Minibinder design against the antitoxin HicB from Sanguibacter

Target sequence: MTLYTADAVRDGRWWLLTVDGVGATQSRSLKDAPDAVRGLVSAMQDVDPSTVEVTIHPQIGTDLLEHVEAARESVVRAARLQADAAAQSRAAARELLSIGLTGKDIATILDVSPQRVSQLLAS

Starting binder: MEVDYEEKFEELRENLERLRRHGLEGYPLVVSVEEVDGHRYAYLVKFVRDGDRVYVKVEVKKDGRPVYEAEIELR

A model of the two together, with the target as the first chain:
């Protein structure tokens, strides 16, 4: 497996794909860009396209790229926090149950619905 | 019928005119790859500037072997 990096630049309704030291090609979409680059590398270096690994770097400007990366990081961070909160709530609910509290009391203490307590204890 | 390379490059003419504007003279481009009857065809171009004239050297590789070369004049 050989890894190639292609820079993708918008050109009308196309993406111009440039691979340093190899050449250039084009695709209609970023989704199709890896296959186009595999075709380029295969044609220029006479290798099986299935042995070519491709990374596409869209050239959409530094500011826009930074905003996209921040949004992706926010989604990941939110998911991680949600998982952590669920784990802590489950542990707390189980400890409260172990000292003899009812699900109704647990819901009041944790400030969640009784249905949520049932979900935490059933997991 | 066999692959008609001249017809293929005529179909690509608008693409070639668009790609010319990127200033990639001398840089190899693969403008199309297709599979026909189990054979892989790659359509390669290279833009050449000769004074005020720009023309395109084209090549087709069939399964990695060059099988066609020509020059095409763009407007």
């Amino acid at each position: 497996m050989t890894l190639y990096t292609a820079d993708a630049v918008r050109d009308g309704r196309w993406w111009l794909l440039t691979v340093d030291g190899v050449g250039a090609t084009q695709s209609r979409s970023l989704k199709d860009a890896p296959d186009a680059v595999r075709g380029l590398v295969s044609a220029m270096q006479d290798v099986d396209p299935s042995t070519v690994e491709v990374t596409i770097h869209p050239q959409i400007g530094t500011d826009l790229l930074e905003h996209v990366e921040a949004a992706r990081e926010s989604v990941v961070r939110a998911a991680r926090l949600q998982a952590d909160a669920a784990a802590q709530s489950r542990a707390a609910a189980r400890e409260l149950l172990s000292i003899g509290l009812t699900g109704k009391d647990i819901a009041t203490i944790l400030d969640v619905s009784p249905q949520r307590v049932s979900q935490l204890l059933a997991s | 019928m066999e692959v008609d390379y001249e017809e293929k490059f005529e179909e690509l003419r608008e693409n070639l005119e668009r790609l010319r504007r990127h200033g990639l003279e001398g840089y190899p481009l693969v403008v199309s790859v297709e599979e026909v009857d189990g054979h892989r065809y790659a359509y390669l171009v290279k833009f050449v500037r000769d004074g005020d004239r720009v023309y395109v050297k084209v090549e087709v590789k069939k399964d990695g072997r060059p099988v066609y070369e020509a020059e095409i004049e763009l407007r």

All structures and effects on binding described here are computed, and none has been measured.

Round 1. V30L is expected to help, and this design becomes the parent. Position 30 lies on the binder's first strand, where its backbone hydrogen bonds to target A24 and T25 and the valine rests against target L40. Leucine keeps all of this and also reaches G39, in the same target helix. Glycine has no side chain, so it plausibly leaves room that the longer leucine can fill. The gain comes despite losses elsewhere: binder V31, V33 and R40 let go of target Q26, G39 and P49, respectively.

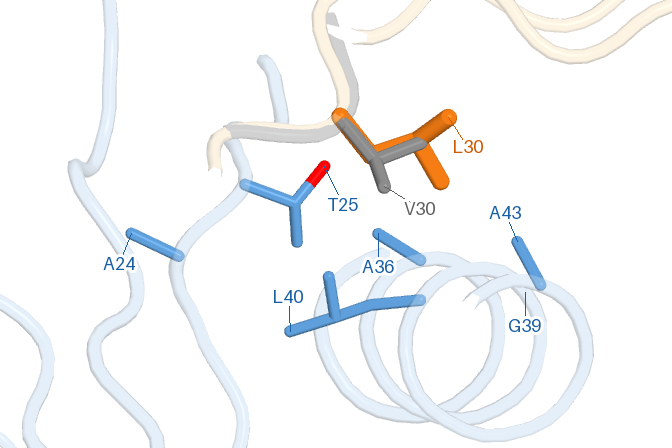
V30L beside target A24, T25, G39 and L40, with the old side chain in gray, the new one in orange and target residues in blue. Only one of the repeated predictions is pictured each time, with dashes for its possible hydrogen bonds; the discussion ignores those that don't recur across predictions.

Round 2. V33I is expected to make no real difference, so the parent stays. In the parent, this valine farther along the first strand has no lasting contact with the target. The slightly larger isoleucine reaches target G39, but that small added contact brings no evident benefit.

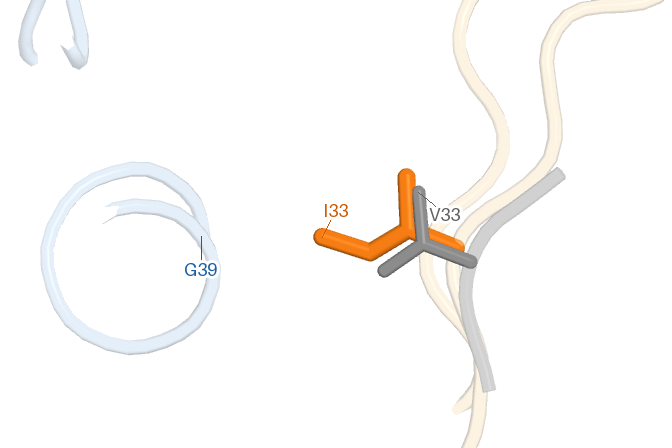
V33I and target G39.

Round 3. L19M is expected to hurt badly. The leucine, on the binder's helix, only grazes target L16 and Q26, and methionine does the same while also brushing T25. Binder L29 gains contact with target A24, but binder N15 loses its hydrogen bond to target Q26 and binder P28 leaves target G23. The flexible methionine may unsettle its neighbors without finding a firm seat of its own.

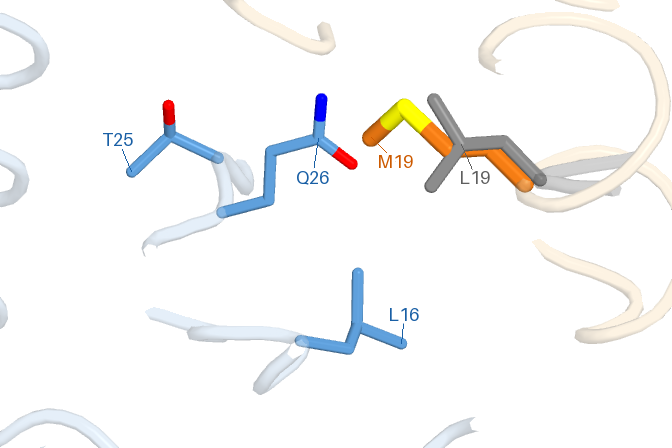
L19M with target L16, T25 and Q26.

Round 4. Y27G is expected to hurt a great deal. From the loop between the binder's helix and first strand, the tyrosine lies across target T18, G23 and A24 and hydrogen bonds to the backbone of target V19. Glycine gives all of this up. New contacts elsewhere, including a salt bridge from binder R21 to target D11, do not compensate. The likely costs are an uncovered patch of target surface and a more flexible loop.

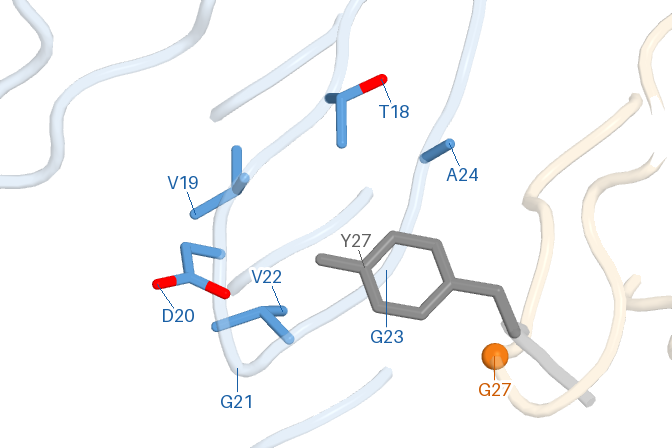
Y27G with the target stretch from T18 to A24.

Round 5. Y27I is expected to help, giving a new parent that carries V30L+Y27I. Isoleucine keeps only the contact with target G23, so the tyrosine's hydrogen bond and wider reach are dispensable. Taken with the glycine result, this suggests that what matters is a nonpolar side chain covering G23, perhaps also restraining the loop. The contacts do not explain why isoleucine does better than tyrosine.

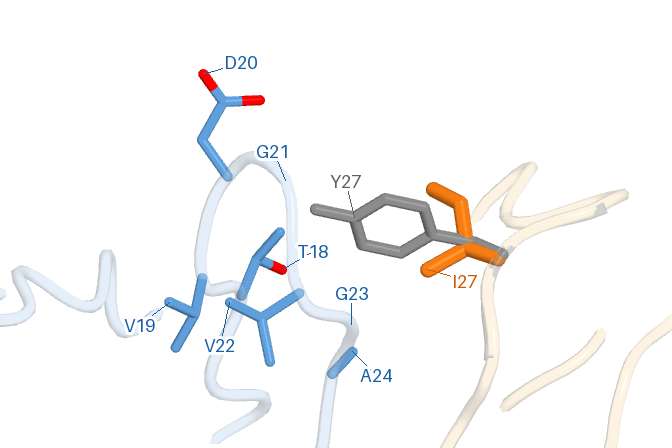
Y27I with the target stretch from T18 to A24.

Round 6. R18L is expected to hurt severely. This arginine on the binder's helix lies against target D11 and W14, forms a salt bridge with D11 and hydrogen bonds to target Q26. Leucine still touches these residues but can make neither polar interaction, and binder N15 also loses its bond to Q26. Binder E14 picks up target R13 and W14, and binder R21 pairs with D11, without rescuing the design. Nonpolar contact alone seems a poor match for an acid and an amide that need hydrogen-bonding partners.

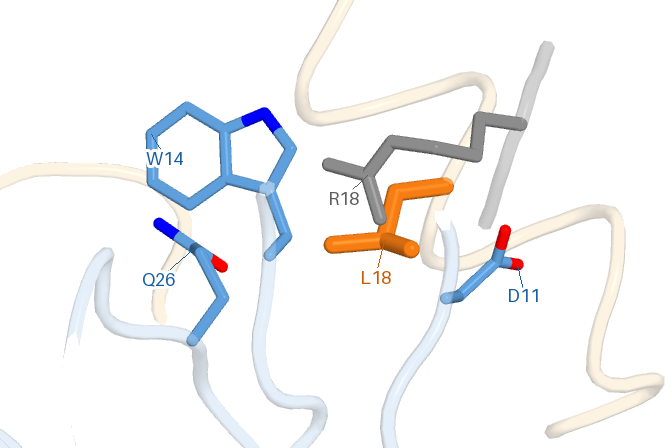
R18L with target D11, W14 and Q26.

Round 7. E17H+E25V+E71V is expected to leave binding about where it is, and the parent is kept. The positions lie on the binder's helix, the following loop and the fourth strand, and none is in regular contact with the target before or after. Removing these acidic side chains together appears to matter little, as fits their place outside the interface.

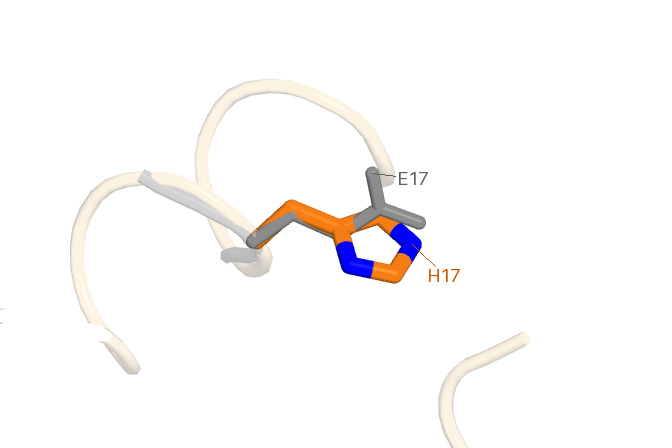
E17H, with no target residue near enough to be drawn.

Round 8. L29E is expected to hurt considerably. The leucine on the binder's first strand makes only glancing contact with target A24, and glutamate sits more firmly against it. However, binder N15 loses its hydrogen bond to target Q26, and binder R18 and H22 fit less closely against target D11. A charge beside an alanine has nothing to pair with, and the losses along the binder's helix suggest that the leucine also helps hold that helix in place.

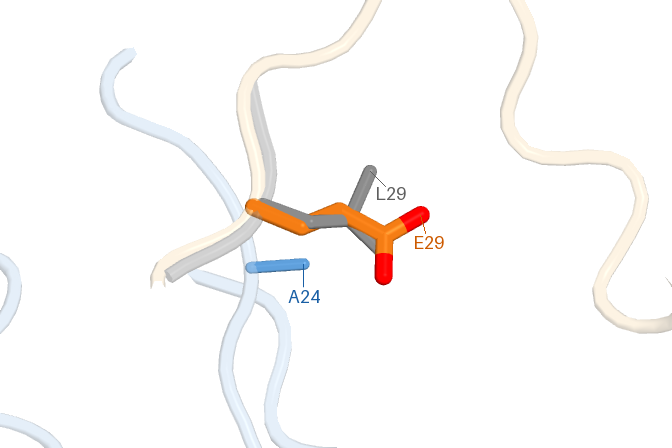
L29E and target A24.

Round 9. With R18P+I27V+A42V, the changes are expected to hurt heavily. Proline at 18 touches target D11 but gives up the salt bridge and the interactions with target W14 and Q26. Valine at 27 still covers target G23, and valine at 42, on the second strand, meets target A43 more fully than alanine does. Binder R21 and L29 gain contacts with target D11 and T25, while binder L30 leaves target G39 and binder K61 loses its hydrogen bond to the backbone of A43. Proline is the natural suspect because it tends to disrupt helices, but this round cannot separate the changes.

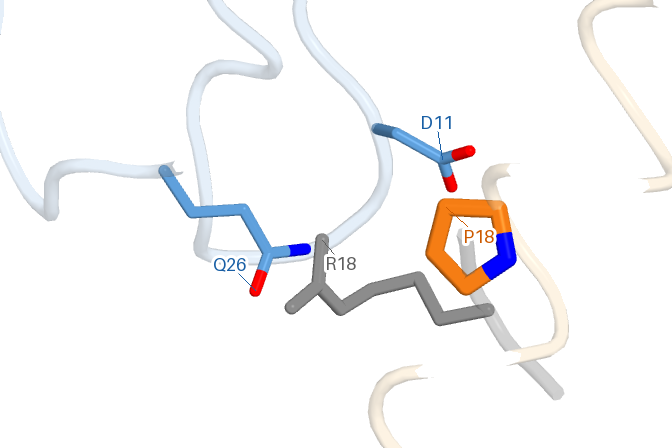
R18P with target D11 and Q26, the old binder laid onto the new pose.

Round 10. R18G is expected to hurt by a wide margin. Glycine stays only faintly in touch with target D11, and the arginine's salt bridge, its hydrogen bond to target Q26 and its contact with target W14 all disappear. Binder L19 moves closer to Q26, which is not enough. Glycine may also weaken the helix, but since the helix-friendly leucine fares badly too, losing the arginine's polar interactions is the simpler explanation.

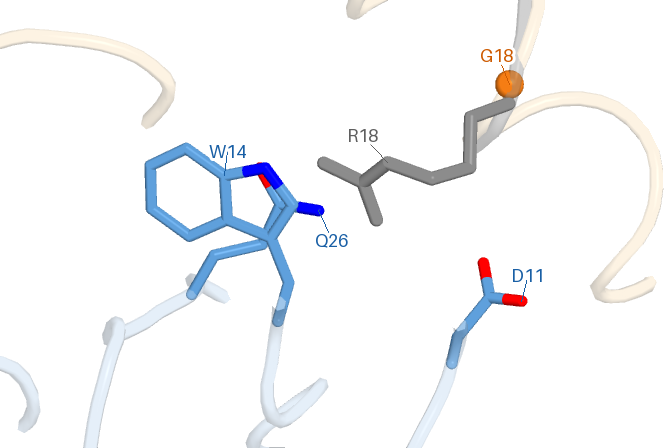
R18G with target D11, W14 and Q26.

Round 11. L30F is expected to hurt substantially. Phenylalanine preserves the backbone hydrogen bonds to target A24 and T25 and the contacts with target G39 and L40, and it also presses against T25. No contact is lost that would account for the result. One possibility is that the space between the target's strand and helix suits leucine better than valine but is too tight for a rigid ring.

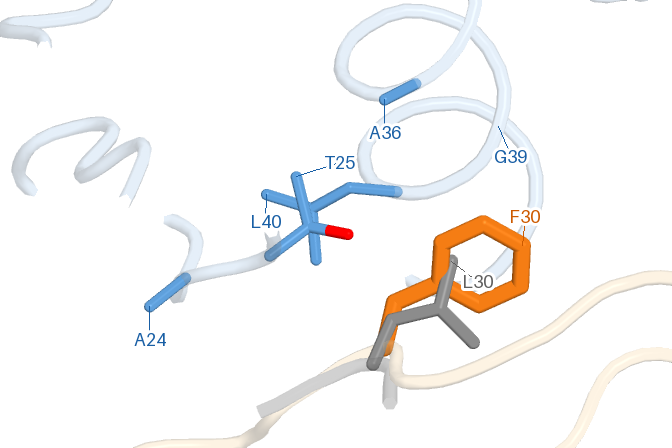
L30F with target A24, T25, A36, G39 and L40.

Round 12. P28L is expected to hurt. The proline sits in the loop just before the binder's first strand, where it makes a backbone hydrogen bond with target A24 and leans against target M44. Leucine keeps both, so the cost may lie in the loss of proline's ring, which restricts the backbone and could preset the loop for pairing with the target's strand.

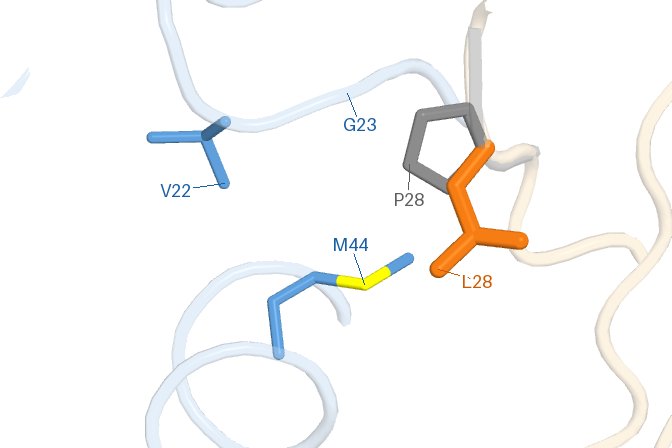
P28L with target V22, G23 and M44.

Round 13. P28Q is also expected to hurt. Glutamine likewise retains the backbone bond to target A24 and the contact with target M44. That a polar and a nonpolar replacement both fall short with the same contacts supports the idea that proline contributes through its shape and stiffness.

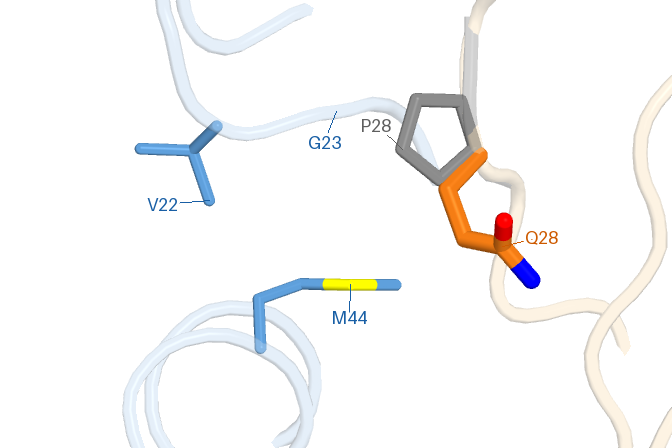
P28Q with target V22, G23 and M44.

Round 14. Together, N15M+R18Q+L29M are expected to hurt. On the binder's helix, methionine at 15 replaces the hydrogen bond to target Q26 with a light touch. Glutamine at 18 only skims target D11, losing the salt bridge and the interactions with target W14 and Q26. Methionine at 29 sits closer to target A24, and binder L19 closer to Q26. The lost polar interactions probably outweigh these gains, though no single change can be blamed.

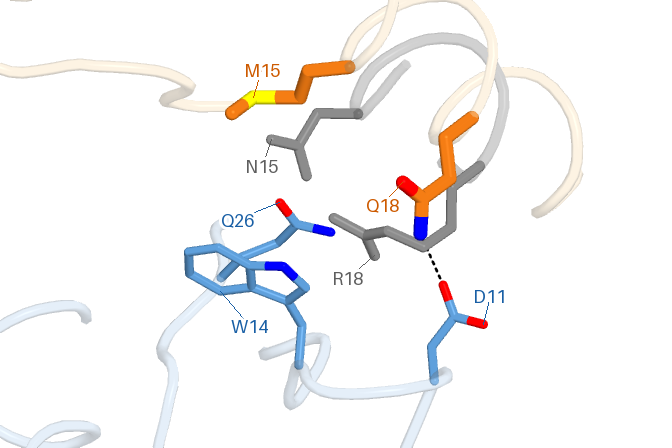
R18Q and N15M with target D11, W14 and Q26.

Round 15. L24T is expected to hurt. The leucine in the binder's loop nestles against target L16, which the shorter, more polar threonine hardly reaches. Binder H22 loses its contact with L16 as well. The likely cost is poorer burial of this hydrophobic side chain on the target's strand.

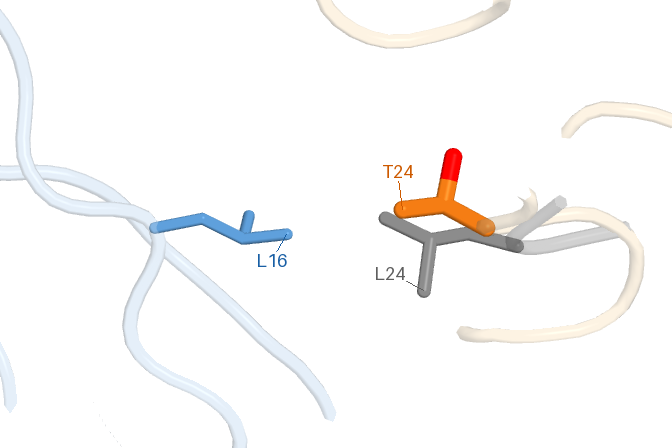
L24T and target L16.

Round 16. L19F+S32M+E71V is expected to help, and it becomes the parent. Where leucine only grazes target L16 and Q26, phenylalanine lies firmly across L16, A24, T25 and Q26. A broad, rigid ring may cover this stretch of the target's sheet in a way that leucine and methionine cannot. Positions 32 and 71, on the binder's first and fourth strands, stay clear of the target before and after. L19F is therefore the likeliest source of the gain, although it is never tested alone.

The surrounding contacts shift too. Binder R21 takes over the salt bridge to target D11 from R18, which still lies against D11 and W14 and hydrogen bonds to Q26. Binder V31 regains its backbone hydrogen bond to Q26 and binder L44 meets target A43, while binder L24 and L30 lose their contacts with target L16 and G39, respectively.

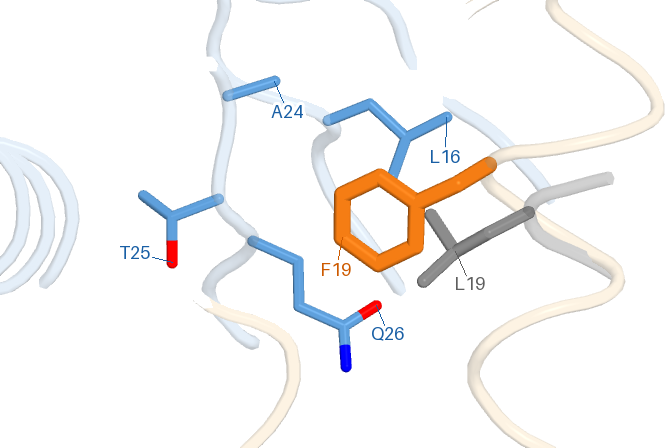
L19F with target L16, A24, T25 and Q26.

The best design overall is that of round 16, carrying L19F+Y27I+L30L's parent change V30L together with S32M+E71V. It is predicted to bind far better than the starting design, and its interface is modelled with confidence.

Final binder: MEVDYEEKFEELRENLERFRRHGLEGIPLLVMVEEVDGHRYAYLVKFVRDGDRVYVKVEVKKDGRPVYEAVIELR

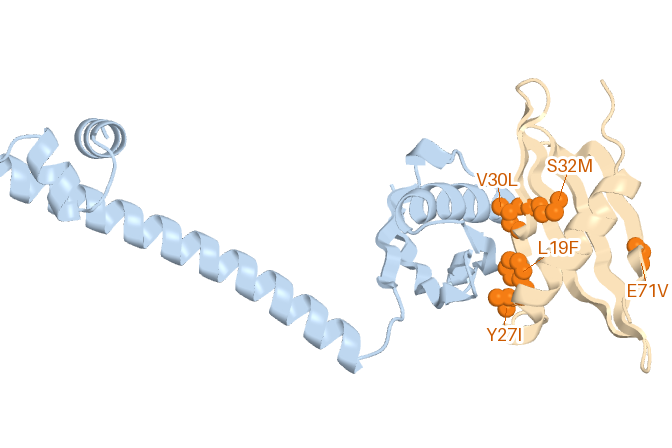
The final complex, with the target in pale blue, the binder in pale orange and side chains that differ from the start as orange spheres.

The predictions favor a binder that pairs with the target's strand from A24 to Q26 through the backbone of binder residues 28, 30 and 31. Nonpolar side chains of the right size surround this pairing: isoleucine at 27 over target G23, proline at 28 against target M44, and leucine at 30 against target L40. Binder L44 and K61 add a hold on target A43. Leucine is favored over threonine at 24 and over glutamate at 29, even though its direct contact with the target can be slight at both.

On the binder's helix, the predictions favor polar partners for target D11 and Q26, supplied by N15, R18, R21 and H22, and probably an aromatic ring at 19 to cover the target's sheet. They disfavor every tested design that replaces R18 or P28, as well as methionine at 19, glycine at 27 and phenylalanine at 30. Extra contact is not favored for its own sake, least of all when it comes with weaker polar interactions at D11 and Q26.